# Editing a nanobody against a PAAR domain protein

The target is a PAAR domain-containing protein from Burkholderiaceae, or possibly one domain of it: MKSPIRKGDKLQHGGEVSSGSPWTEFLSKPLARKGDDAICDLHGPTVIDEGADHFADRDNKPFALDGHRCACGCQLISSLQNVHIE

The binder is a nanobody, starting from this sequence: EVQLVESGGGLVQPGGSLTLSCAASGFTSSINVMAWYRQAPGKKRELVAGIARNGLAIYMDSVKGRFTISRDNAKNSVYLQMNSLRAEDTAVYYCATDDENTPGYSFIDDFDLWGQGTLVTVSS

A model of the two together, with the target as the first chain:
Amino acid sequence: MKSPIRKGDKLQHGGEVSSGSPWTEFLSKPLARKGDDAICDLHGPTVIDEGADHFADRDNKPFALDGHRCACGCQLISSLQNVHIE
Amino acid sequence: EVQLVESGGGLVQPGGSLTLSCAASGFTSSINVMAWYRQAPGKKRELVAGIARNGLAIYMDSVKGRFTISRDNAKNSVYLQMNSLRAEDTAVYYCATDDENTPGYSFIDDFDLWGQGTLVTVSS
């Protein structure tokens, strides 16, 4: 059970998710999906490279969850640790 | 006219269970997001759980593992199975949704449409 990632959420070694869903939000911030952009403070521009197995956005991009990795290898850190997706 | 009607509230002992139902009527298609909120006396209304048309469910930490949200898209109905109830779960429970013309799956603080509420009391 994992918490969702939103645009603006942090990467493990600094940086943040820089894009998100044009449709799906939680508390006024877009949810992030596999394929969304991120900026890693250690590795520079990257993309989210993992997503949930059974939950996808309207364009079939799987939603990203806490601990999912970017292509650079760094993990995403959810700002919504009190919210759980199933 | 579109309406949301909650049912299933009542008095239950701590550790007990209830199933809340929210029936949506007057809509011409399946609703994208439905959510349950609750308001205890003297407190702000708070999100409990929500569910998207595609089955994506979210839960606040206070109810995770105890409550399960589900929906029946054909009936535009949402259910909240509440188990292991505690005194702090005592509240009026409301269902809420956006207008059927609202695009996307938004779990926002300010939905357009609200039910009248159903009272849940957890007491010895």

All structures and outcomes here are computed, and none comes from an assay.

The site has two main stretches. The binder's CDR3 loop pairs, backbone to backbone, with the target between Trp23 and Leu27, near the target's Arg58. CDR2 and the adjoining framework follow the target from Asn82 to Glu86. Nearby, the target presents three aromatic rings: Phe26, Phe55 and Phe63.

Each round edits the incumbent, the best binder so far, and is compared with it.

## L56H and Y59L

The binder's Leu56 rests against the target's Phe55, Phe63 and Ile85, while its Tyr59 shares a backbone hydrogen bond with the target's His84 and touches Glu86. What happens with histidine at 56 and leucine at 59?

Predicted binding is reduced, and the starting design stays. No reliable pose emerges, so new contacts cannot be read. Histidine may be too polar for this hydrophobic patch, but either edit could be responsible.

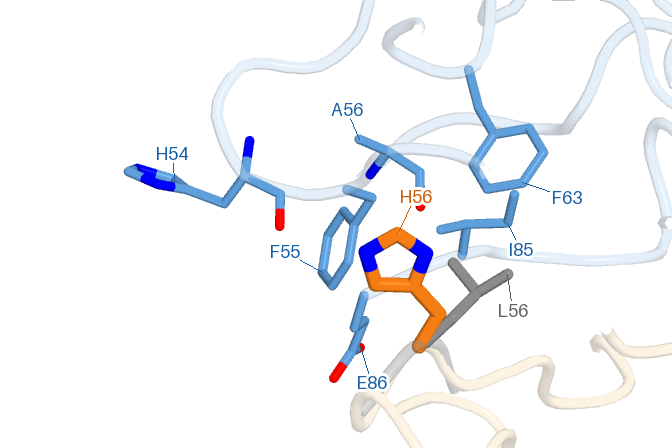
L56H is overlaid on the earlier pose near the target's Phe55, Phe63 and Ile85, with the old side chain gray, the new one orange and target residues blue. The close-ups each come from a single predicted structure, whose polar contacts are dashed; the text goes by what most predictions agree on, which may be fewer bonds.

## L56Y and Y59L

What if tyrosine takes Leu56's place against that patch, again with leucine replacing Tyr59 beside the target's Glu86?

The pair is disfavored by the calculation, which cannot place the binder with confidence. Tyrosine may be too bulky at 56, though Y59L could account for both results so far.

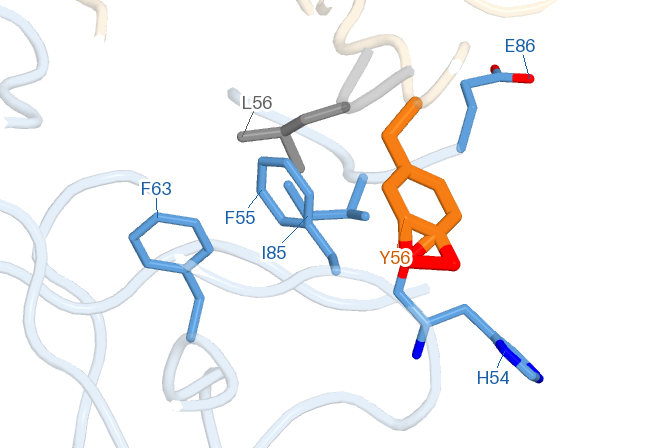
L56Y is shown with the target's Phe55, Phe63 and Ile85.

## F107H

The binder's Phe107 lies against the target's Phe26 and forms backbone hydrogen bonds with Glu25 and Leu27. How does a histidine ring compare?

Predicted affinity falls, and the pose becomes uncertain. Histidine offers the same backbone groups, so the likely cause is its smaller, more polar ring, a poorer partner for Phe26.

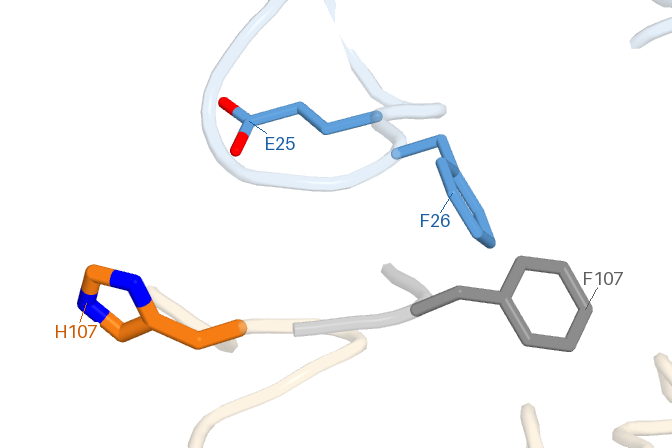
F107H is overlaid on the earlier pose beside the target's Glu25 and Phe26.

## L56Y and F107K

Leu56 and Phe107 both meet target phenylalanines. What follows when they become tyrosine and lysine, respectively?

Predicted binding is reduced, with no dependable pose. Placing a charge against the target's Phe26 is plausibly costly, although its effect cannot be separated from that of L56Y.

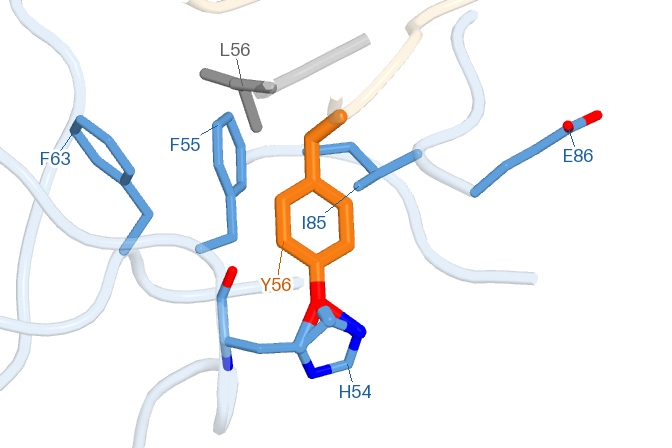
L56Y appears among the target's His54, Phe55, Phe63 and Ile85.

## L56A and Y59N

Suppose Leu56, on the hydrophobic patch, shrinks to alanine, and Tyr59, beside the target's Glu86, becomes asparagine. How do smaller side chains fare?

The calculation disfavors them and leaves the binder's placement unresolved. Both edits remove packing surface, which may explain the loss.

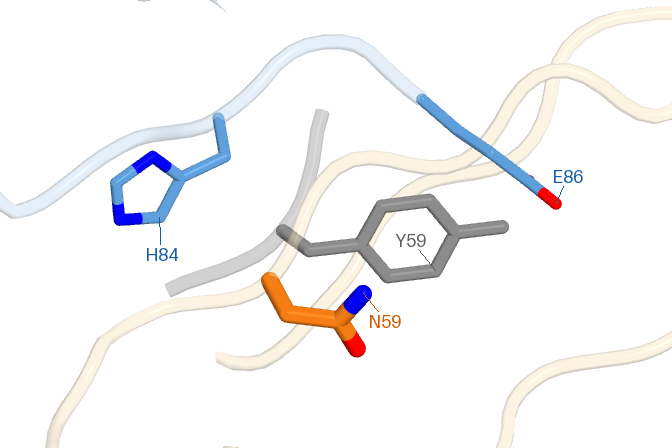
Y59N is shown with the target's His84 and Glu86.

## I58L and Y59D

The binder's Ile58 touches the target's Phe26 and Val83, and Tyr59 lies along the target's His84 and Glu86. What do leucine at 58 and aspartate at 59 do?

Predicted affinity falls, and no trustworthy pose results. Aspartate might repel Glu86, or leucine's different branching might fit less well.

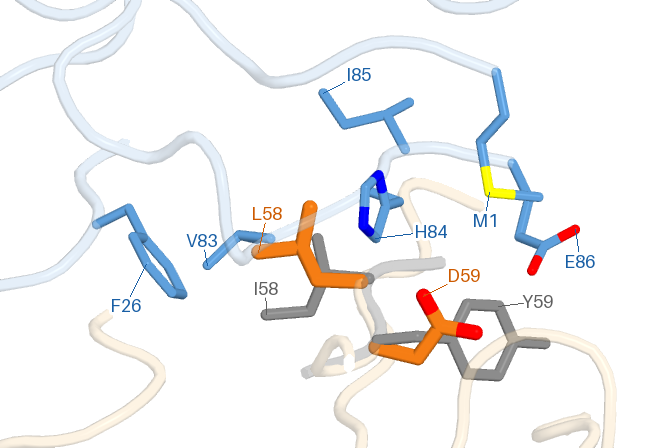
I58L and Y59D are shown with the target's Phe26, Val83, His84 and Glu86.

## D109F

The binder's Asp109 only grazes the target's Leu27. What comes of putting phenylalanine there?

Predicted binding is reduced, so the starting design remains the incumbent. With the pose in doubt, contacts offer no explanation. A nearby leucine is evidently no guarantee that a hydrophobic edit will help.

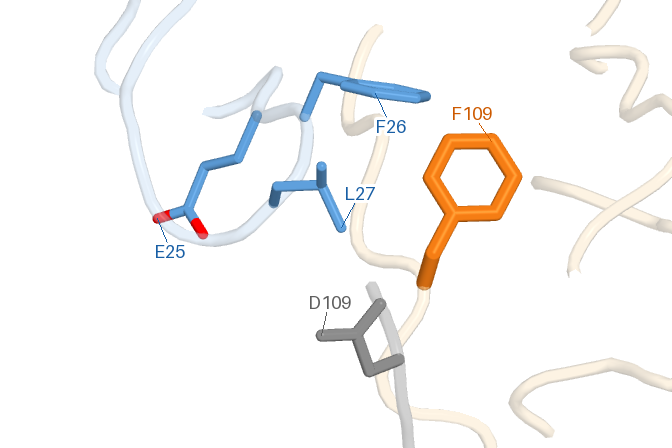
D109F is overlaid on the earlier pose near the target's Glu25, Phe26 and Leu27.

## P103D and F111Y

In CDR3, Pro103 brushes the target's Arg58, and Phe111 has no lasting contact with the target. What happens with aspartate at 103 and tyrosine at 111?

Predicted binding is improved, and both edits enter the incumbent. Asp103 forms a salt bridge with Arg58 and also hydrogen-bonds to it through its own backbone. Elsewhere, the binder's Ile58 trades contact with the target's Val83 for Ile85. Tyr111 still has no steady partner on the target, so charge pairing is the likelier explanation, though neither edit is tested alone.

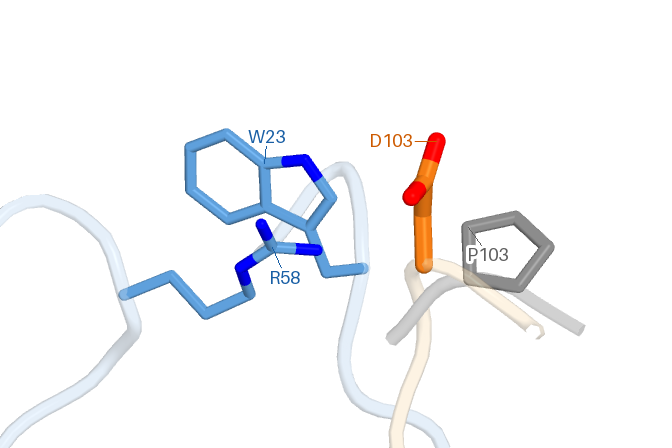
P103D is shown with the target's Trp23 and Arg58.

## Y59F and G104T

Tyr59 now touches the target's Met1 as well as His84 and Glu86, while Gly104 skims the target's Trp23 and Arg58. What changes with phenylalanine at 59 and threonine at 104?

Predicted binding is essentially unchanged, and the incumbent stays. Phe59 keeps the His84 bond and Glu86 contact but loses Met1. Thr104 settles against Trp23, and Ile58 leaves the target's Ile85. The tyrosine hydroxyl may be dispensable, or small gains and losses may cancel.

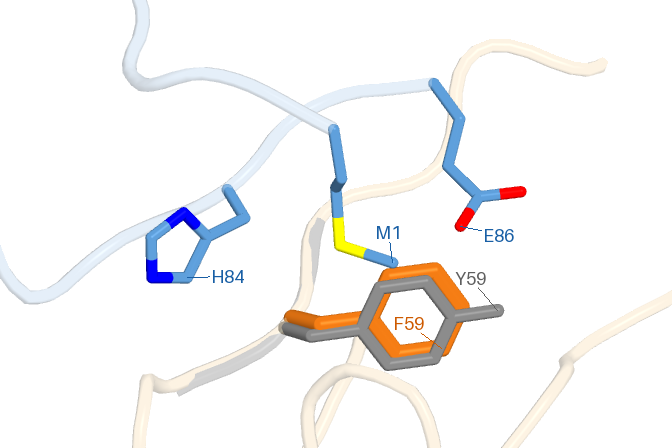
Y59F is shown with the target's Met1, His84 and Glu86.

## Y105P

The binder's Tyr105 pairs its backbone with the target's Trp23 and Glu25 and leans on Thr24 and Arg58. How does proline behave here?

It is disfavored by the calculation. Pro105 touches Thr24 and makes a backbone hydrogen bond to it, but both original bonds disappear, as does the contact between Leu56 and the target's Phe63. Proline lacks an amide hydrogen and restricts the backbone, which probably disrupts the strand-like pairing.

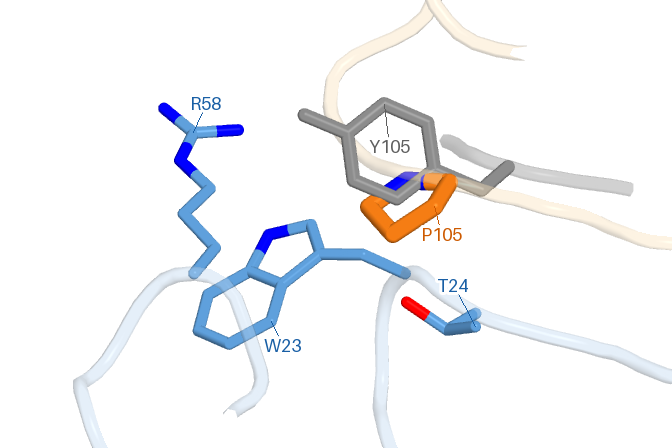
Y105P is shown with the target's Trp23, Thr24 and Arg58.

## I58M and F107N

Ile58 and Phe107 both press on the target's Phe26, with Ile58 also reaching the target's Ile85. What if they become methionine and asparagine, respectively?

Predicted affinity falls sharply, leaving no credible pose. Losing the ring at 107 is a likely cause, given F107H, though flexible methionine may contribute.

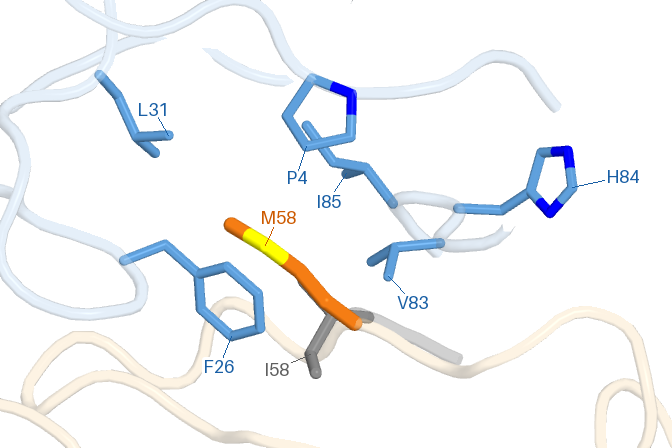
I58M is shown with the target's Phe26, Leu31, Val83 and Ile85.

## Y105K and F107M

Lysine replaces Tyr105, which lies against the target's Thr24 and Arg58, and methionine replaces Phe107 on the target's Phe26. Which way does the prediction move?

Predicted binding is greatly reduced, and the binder cannot be placed reliably. Lysine may repel Arg58, while methionine, although hydrophobic, lacks a flat aromatic face for Phe26.

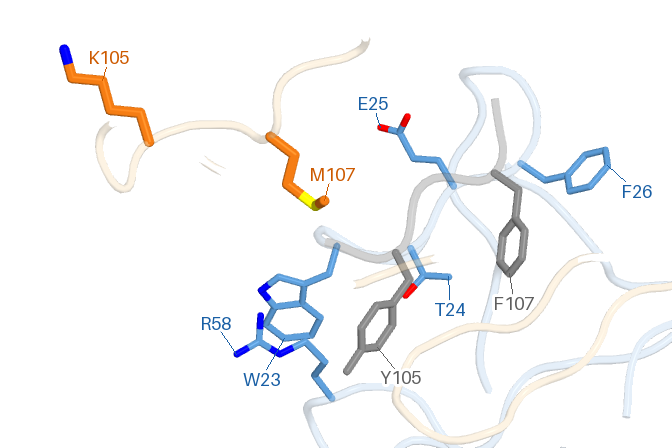
Y105K and F107M are overlaid on the earlier pose near the target's Thr24, Phe26 and Arg58.

## Y105D

Tyr105 still holds its two backbone bonds and its contacts with the target's Thr24 and Arg58. What does aspartate do in its place?

Predicted affinity rises, and Y105D is carried forward. Asp105 keeps the bonds to the target's Trp23 and Glu25, still touches Thr24, and adds a salt bridge with Arg58. Ile58 also regains the target's Val83. The gain probably comes from adding a complementary charge while preserving the pairing that proline lost.

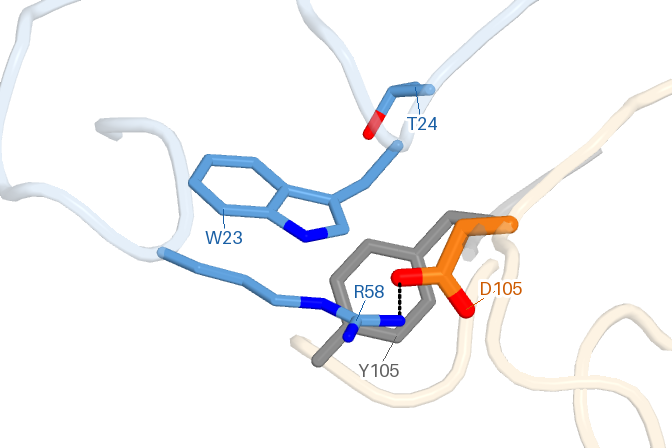
Y105D is shown with the target's Trp23, Thr24 and Arg58.

## F107G

Phe107 covers the target's Phe26 between its backbone bonds to Glu25 and Leu27. What happens when glycine leaves only the backbone?

The edit is strongly disfavored by the calculation, and no convincing pose remains. Glycine removes the packing and loosens the chain, so the ring may also help hold those bonds in position.

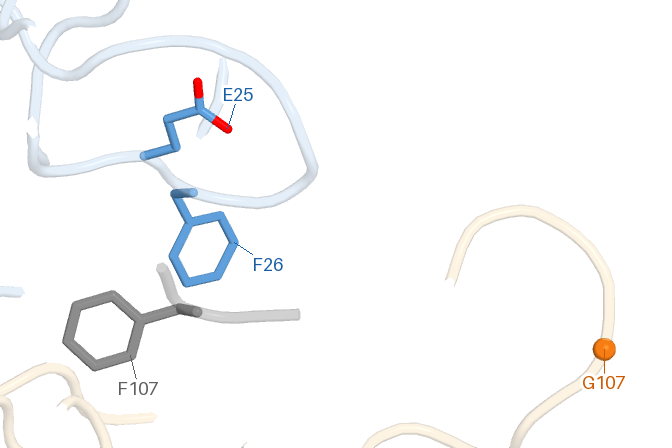
F107G is overlaid on the earlier pose beside the target's Glu25 and Phe26.

## D105R

Asp105 pairs with the target's backbone, touches Thr24 and bridges to Arg58. How does arginine compare at 105?

Predicted affinity falls steeply, and the pose is uncertain, so aspartate stays. Repulsion from Arg58 would fit the series: the calculation prefers negative aspartate to neutral tyrosine and disfavors both variants with a positive charge here.

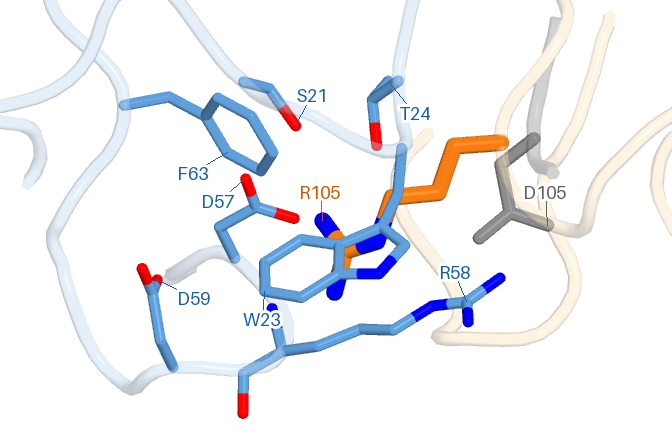
D105R is overlaid on the earlier pose near the target's Trp23, Thr24 and Arg58.

## A57P and S106R

The binder's Ala57 shares a backbone hydrogen bond with the target's Glu86, and Ser106 lightly meets the target's Trp23 and Glu25. What do proline at 57 and arginine at 106 bring?

The pair is favored by the calculation and joins the incumbent. Pro57 gives up the Glu86 bond but nestles against the target's Phe55, while Arg106 lies along Glu25. Proline may stiffen CDR2 in a useful shape, and arginine may suit its acidic neighbor, although no salt bridge appears. Neither edit can take the credit alone.

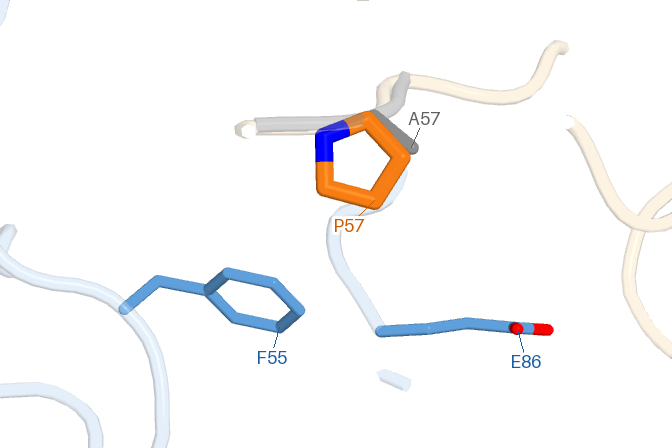
A57P is shown with the target's Phe55 and Glu86.

## D103G and D109N

By now Asp103 holds the target's Arg58 through a backbone hydrogen bond alone, and Asp109 rests on the target's Leu27. What if they become glycine and asparagine, respectively?

Predicted binding is much reduced, and neither edit is kept. Gly103 loses the bond and only skims the target's Trp23 and Arg58, while Asn109 scarcely reaches Leu27. A more flexible loop, or less negative charge near Arg58, could be responsible.

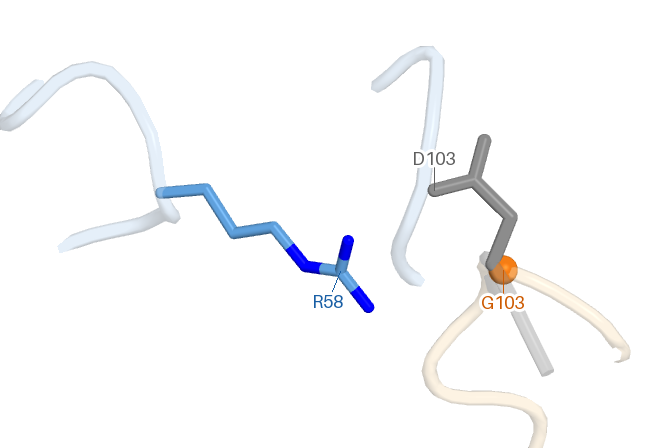
D103G is shown with the target's Arg58.

## What this target wants

The best design carries A57P, P103D, Y105D, S106R and F111Y, and its predicted binding is greatly improved over the start, with a confidently modelled interface: EVQLVESGGGLVQPGGSLTLSCAASGFTSSINVMAWYRQAPGKKRELVAGIARNGLPIYMDSVKGRFTISRDNAKNSVYLQMNSLRAEDTAVYYCATDDENTDGDRFIDDYDLWGQGTLVTVSS

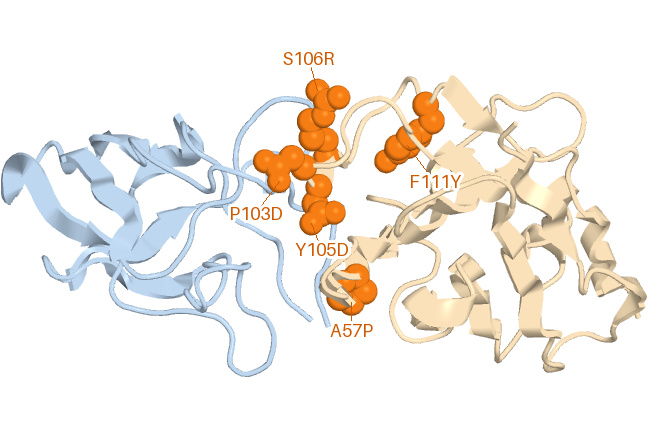
The final complex shows the target in pale blue and the binder in pale orange, with side chains that differ from the start as orange spheres.

The predictions favor backbone pairing along both target stretches, through binder positions 105 and 107 in CDR3 and positions 59 and 61 beside the target's C-terminus. At 107 they favor phenylalanine against the target's Phe26 over every replacement tried. Near the target's Arg58 they favor aspartate, clearly at 105 and probably at 103.

In CDR2, the favored design keeps aliphatic Leu56 and Ile58 on the target's hydrophobic surface and an aromatic ring at 59. Pro57 and, in CDR3, Arg106 add packing. All of these preferences rest on paired edits and are less certain.

The predictions argue against a positive charge or proline at 105, a small or polar residue at 107, and phenylalanine at 109. These preferences are local: arginine and proline are each disfavored at 105, yet the best design has one at 106 and the other at 57.